# Tuning a minibinder against a MarR family regulator

The target is a MarR family transcriptional regulator.

Target sequence: MALSNDERDLLKLVAQAGRPVWMSDYFPVLNPAEPGMDENHPGHEAWTERQMDWYGVSISLRKRGLVRVVVPADGSRGDLVEPTDEGRVALAVADA

Starting minibinder: MLTEEEKVREVMREVRDEFNNDPKFKDPSYAKARVDEIMDEYGLNDLSRYRVYNFLMMLFFLRAPFPNEKITEKQLQKLVELDLQL

The predicted pose of the binder on its target:
Amino acid sequence: MALSNDERDLLKLVAQAGRPVWMSDYFPVLNPAEPGMDENHPGHEAWTERQMDWYGVSISLRKRGLVRVVVPADGSRGDLVEPTDEGRVALAVADA
Amino acid sequence: MLTEEEKVREVMREVRDEFNNDPKFKDPSYAKARVDEIMDEYGLNDLSRYRVYNFLMMLFFLRAPFPNEKITEKQLQKLVELDLQL
């Protein structure tokens, strides 16, 4: 069970939190917008594509059973998650 | 008669269109209530509603640094494809 680099980066943040977290709170940390960026900024398109990629990574972690949903998205907040045992093992293997 | 997957696609499109064109969608409480109404009109089941909620949260994340940005058709299709990774 190999983790992509992105899956490893996001899963590591979830595991290091020590409590359930919203994965989407990490998207700005993993993919910060440049100060003063707007829709005309040369990096805007790449930023948007990358944000959608992080969304896909969050779905992959859930579908692969590497995180579990403690409180599901309800229209006001996204999924509150924590690592599964499988997620902790996968992360430990990737770090070795 | 639409399948459940066709209903989800229609709801996501309607939500994106209102997200782009209705200034009241900037208010998250209004947006949730309006999305709930749309889902009720289509009769979505609980899993489908959960998928739409995650889609809505992602639209807000894309707009957060760019409050006037519209979600393009290409972006909608990518978000739909990512959701279908089921």

Nothing here is measured in the lab: all structures and binding effects are computational predictions.

## Helix 4 and the tail

Trial 1 makes K78→L in the binder's helix 4, and predicted binding is weaker. Lysine forms salt bridges with the target's E49 and D53 while lying against its M52. Leucine keeps the methionine contact but has no charge to offer the acids, which probably explains the loss. The starting design remains the running best.

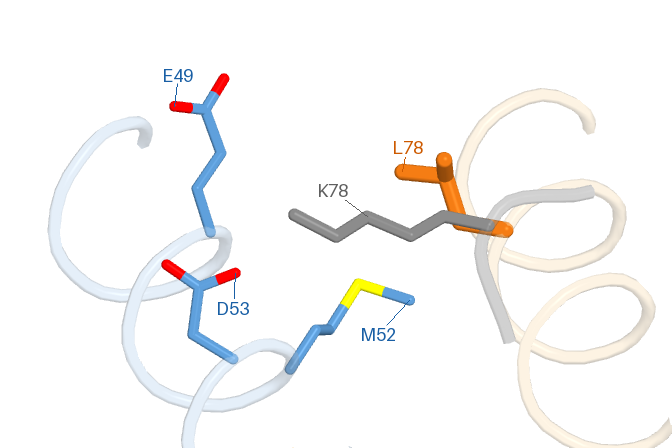
K78→L beside target E49, M52 and D53, with the old side chain in gray, the new one in orange and target residues in blue. These views use one predicted model apiece and draw its polar contacts as dashes; only those that persist from model to model count as bonds in the text.

In trial 2, Q85→N in the binder's tail is predicted to be harmless. Glutamine only grazes target G56, and asparagine only grazes target K63, so little is at stake. Mutations that make no difference, like this one, are not carried forward.

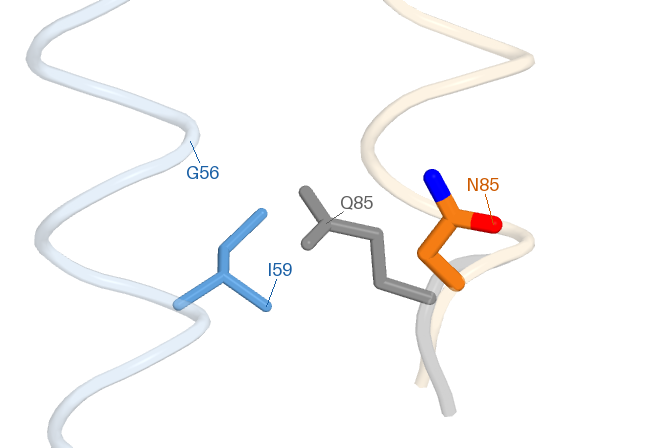
Q85→N near target G56 and I59.

## Helices 2 and 3 and the loop beyond

Trial 3 tries Y50→E in helix 3, which is expected to enhance affinity. Tyrosine hydrogen-bonds to the target's R62 and D79. Glutamate gives up those bonds and puts a negative charge near D79, hardly an obvious gain. However, binder N54 now hydrogen-bonds to D79's backbone and side chain, so removing the ring may let this neighbor engage. E50 joins the running best.

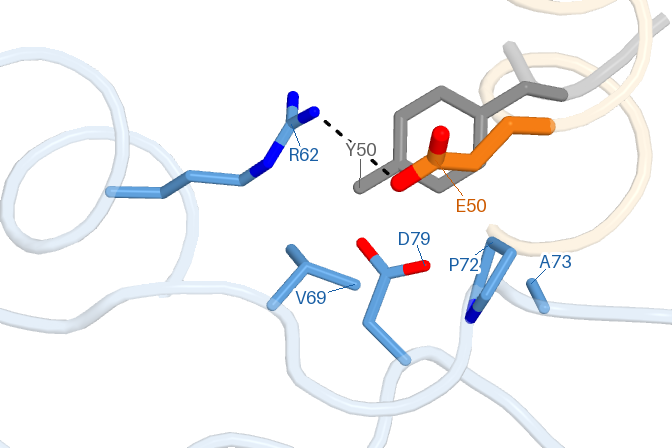
Y50→E among target R62, P72, A73 and D79.

Trial 4, F66→N in the loop after helix 3, leaves predicted binding about the same. The phenyl ring nestles against target M37, D38, H44 and W47, whereas asparagine hardly reaches the surface. The contacts do not explain why losing that packing costs so little. F66 stays.

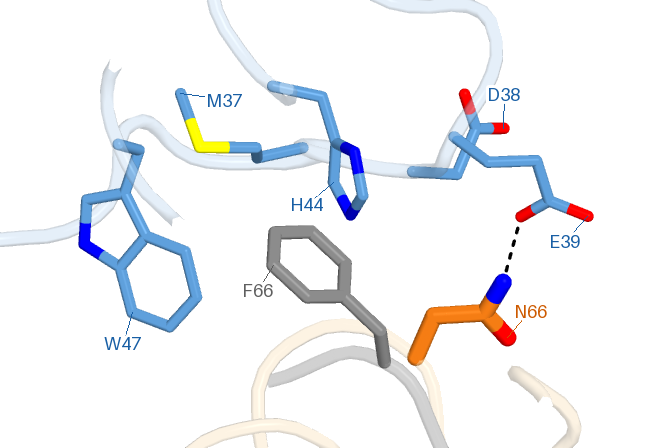
F66→N beside target M37, D38, H44 and W47.

K32→H, in helix 2, is trial 5 and is predicted to be harmful. Both residues hydrogen-bond to the backbone of target D74, but only lysine also rests against the adjacent G75. Binder M57 loses touch with that glycine too. A long, flexible side chain may follow this target loop better than a ring does.

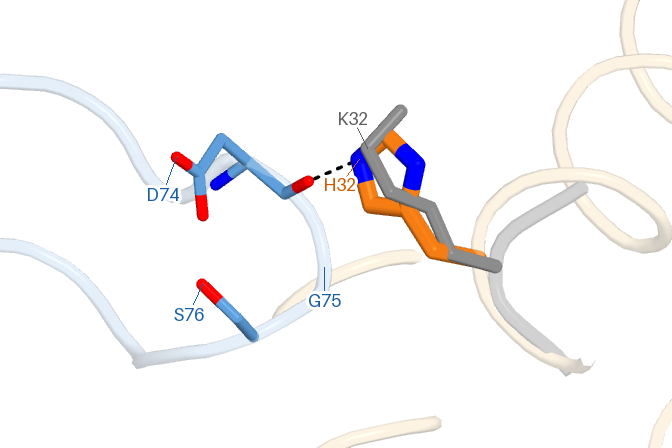
K32→H next to target D74, G75 and S76.

## The target's E49 and D53

Trial 6 introduces K78→R in helix 4, with little change in expected affinity. Arginine keeps the salt bridge to target D53 and the contact with target M52, though the bridge to E49 goes. Retaining a positive charge seems to be enough.

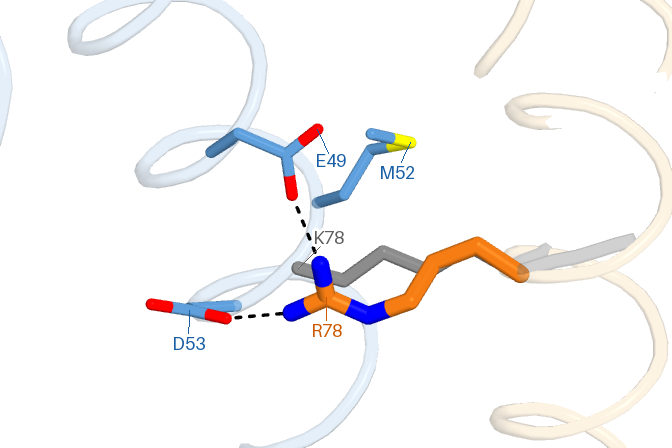
K78→R with target E49, M52 and D53.

Trial 7 puts K78→Q at the same site, and this is expected to reduce affinity. Glutamine still lies against the target's M52 and hydrogen-bonds to its E49, but cannot form salt bridges. Taken with leucine and arginine, this suggests that the acidic patch favors a positive charge over mere polarity. K78 is retained.

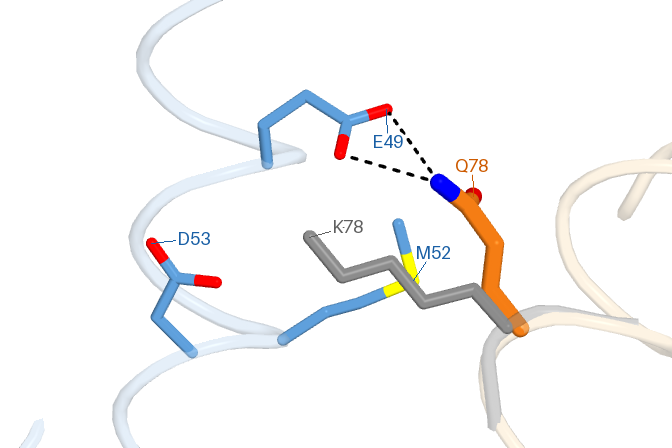
K78→Q with target E49, M52 and D53.

## Along helix 3 and into the loop

In trial 8, F55→I in helix 3 is predicted to be harmless. Either side chain just brushes the target's Y55. Elsewhere, binder D83 gains a hydrogen bond to that tyrosine and binder K32 loses its bond to target D74, shifts that may offset each other.

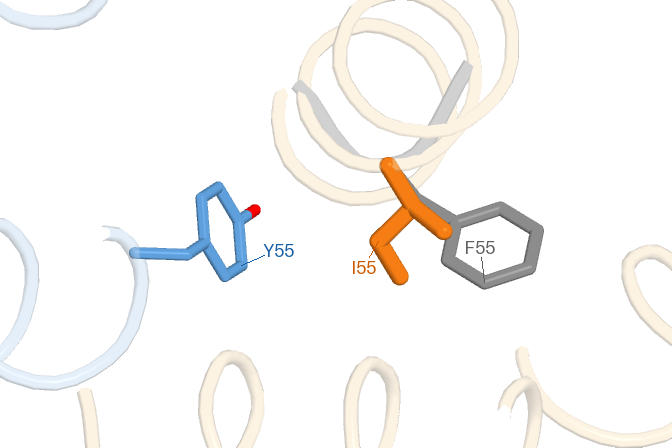
Binder F55→I near the target's Y55.

With F61→V, farther along helix 3, trial 9 gives stronger predicted binding. Phenylalanine presses against target F27, P28 and Q51, while the smaller valine makes only glancing contact. Its neighbors adjust: binder L62 meets target Q51, and binder M57 leaves the target's G75, S76 and R77 for S24 and G78. Less bulk may let the helix settle more comfortably. V61 is carried forward with E50.

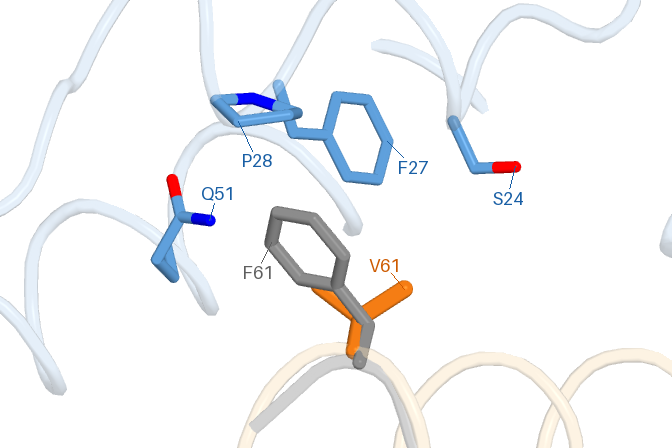
F61→V facing target S24, F27, P28 and Q51.

Trial 10 makes N54→H, also in helix 3, and is predicted to be harmful. Histidine keeps a hydrogen bond to target D79's side chain and adds packing against the target's Y55 and A73, but loses the bond to D79's backbone. Binder E50 and K32 also give up contacts with this target loop, suggesting that the ring disturbs a fit that suits the compact amide.

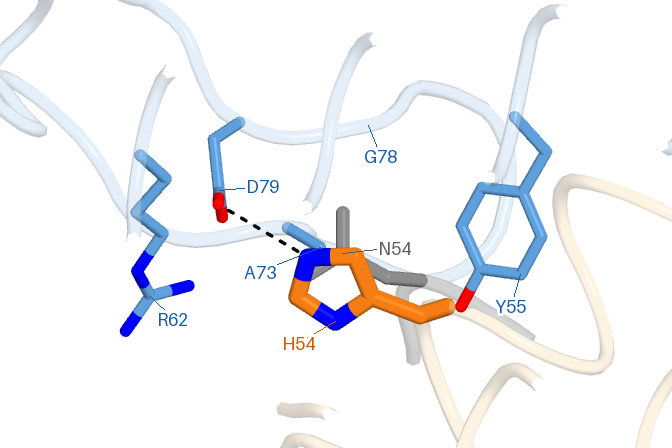
N54→H among target Y55, A73 and D79.

Trial 11 reverses a charge in the binder's loop with E69→R, which is predicted to be helpful. Glutamate hydrogen-bonds to target H44. Arginine instead lies against target T48 and hydrogen-bonds to it, while also making a backbone hydrogen bond with target E39. Its reach and hydrogen-bond donors plausibly suit this rather acidic region. The running best now carries E50, V61 and R69.

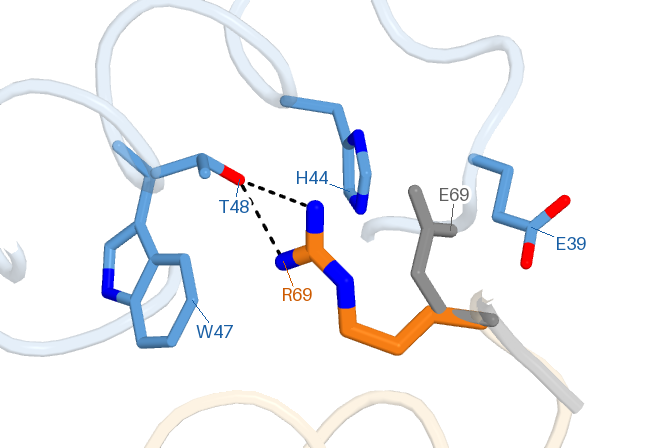
E69→R near target E39, H44 and T48.

## Around the target's long helix

In trial 12, L79→E in helix 4 is expected to reduce affinity. Both side chains sit against target M52 and Y55, but glutamate brings a charge onto a largely hydrophobic surface, where shedding water is likely to be costly. Next door, binder K78 also loses its salt bridge to target E49.

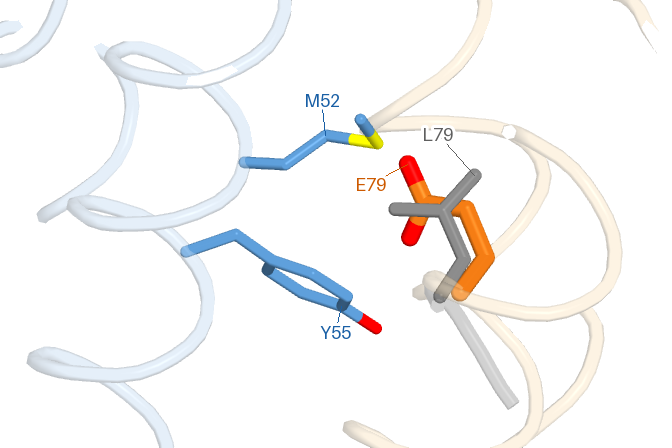
L79→E against target M52 and Y55.

Trial 13 places D83→P at the end of helix 4, and predicted binding holds steady. The backbone hydrogen bond with target K63 survives, and proline adds contact with target I59. Proline often disrupts helices, but there may be little to disrupt this close to the end. D83 stays.

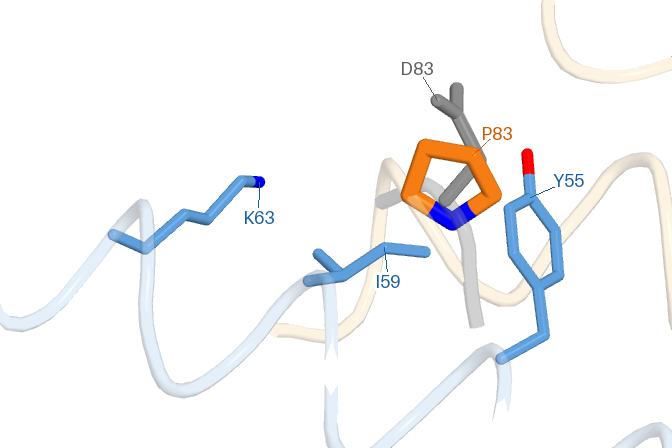
D83→P near target Y55, I59 and K63.

Trial 14, E50→Y, restores the starting residue in helix 3 and is predicted to be harmless. In the running best, E50 by now forms a salt bridge with target R62. Tyrosine replaces this with hydrogen bonds to the target's R62 and D79, while binder N54 loses its bonds to D79. The arrangements come out about even, so glutamate's earlier advantage may depend on the surrounding sequence. E50 is kept.

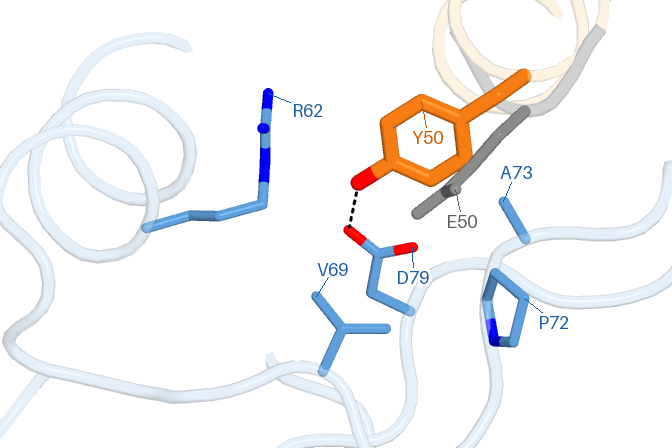
E50→Y among target R62, P72, A73 and D79.

Back on helix 4, trial 15 tests D83→W, and predicted binding is weaker. Tryptophan contacts the target's Y55 and I59 and hydrogen-bonds to that tyrosine, but the backbone bond with target K63 disappears. Binder L82 also leaves target M52. Accommodating the large ring may cost more than its new contacts return.

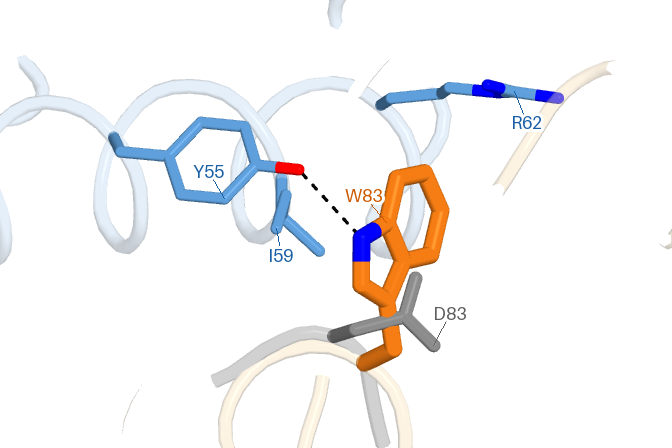
D83→W beside target Y55, I59 and R62.

Trial 16 repeats K78→R on the current running best, leaving expected affinity essentially unchanged. As before, arginine holds on to target D53 and M52 without lysine's bridge to E49. Either positive residue appears to serve, and lysine stays.

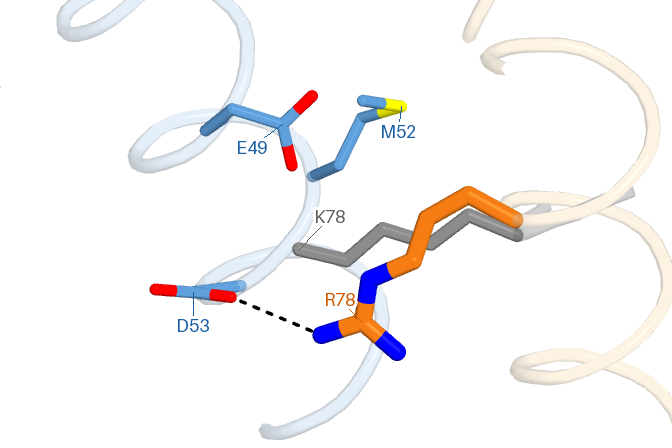
K78→R beside target E49, M52 and D53.

D83→F, in trial 17, is predicted to be harmful. Phenylalanine leans on target Y55, but the backbone bond with target K63 is lost, as is binder E50's packing against target P72 and D79. Both aromatic replacements forfeit the K63 bond while proline preserves it, hinting that bulk here displaces the end of helix 4.

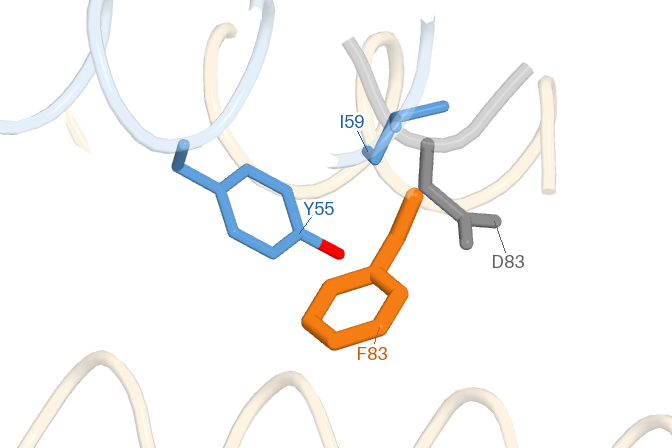
D83→F beside target Y55 and I59.

## The tail and the middle of helix 3

Trial 18 makes Q85→H in the tail, with no real change in predicted binding. In this running best, glutamine hydrogen-bonds to target G56's backbone, contacts the target's I59 and S60, and makes a backbone bond with its K63. Histidine simply rests against S60 and K63. Those bonds may contribute little so near the chain's end.

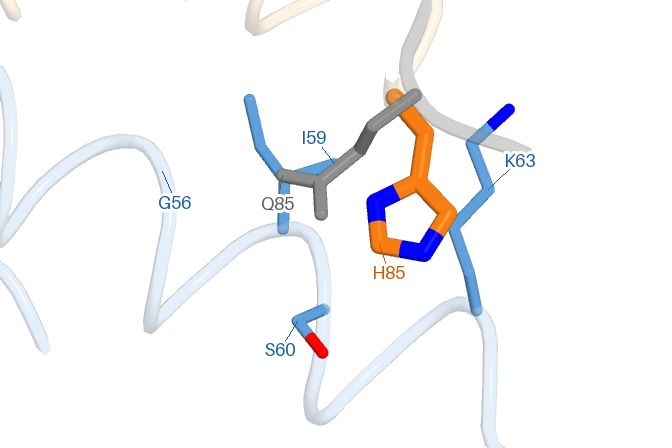
Q85→H near target G56, I59, S60 and K63.

In trial 19, M57→Q in helix 3 is predicted to be harmless. Methionine touches target S24, Y55 and G78, whereas glutamine lies along the target's R77 and G78, and binder V61 gains contact with target F27. A polar side chain of similar length seems acceptable here. M57 stays.

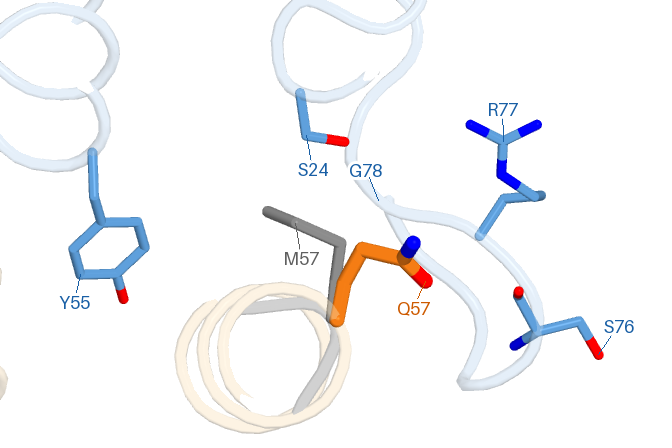
M57→Q among target S24, Y55, R77 and G78.

## The whole interface

The best design overall combines Y50→E, F61→V and E69→R, and its predicted binding is far stronger than the starting design's.

Final sequence: MLTEEEKVREVMREVRDEFNNDPKFKDPSYAKARVDEIMDEYGLNDLSRERVYNFLMMLFVLRAPFPNRKITEKQLQKLVELDLQL

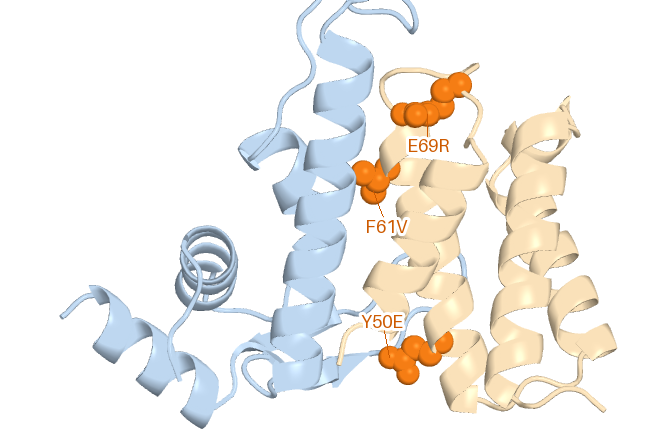
The final complex, with the target in pale blue, the binder in pale orange and the mutated side chains E50, V61 and R69 as orange spheres.

The predictions favor a hydrophobic center with well-placed polar residues around it. Binder M58, L62, L79 and L82 cover the target surface around W47, M52 and Y55, though only L79 is tested. Beside them, binder position 78 prefers lysine or arginine facing the target's acidic patch, and position 69 does better with arginine than glutamate.

Along the target loop from P72 to D79, the models favor lysine at binder position 32 and asparagine at 54, each over histidine. Glutamate at 50 helps initially, although tyrosine matches it later. At 61, small valine is preferred to phenylalanine despite touching less of the target. Binder positions 55, 57, 66 and 85 tolerate the replacements tried.

The predictions argue against an uncharged residue at binder position 78, an acid at 79 and a bulky aromatic at 83, even when the new side chain makes contacts of its own.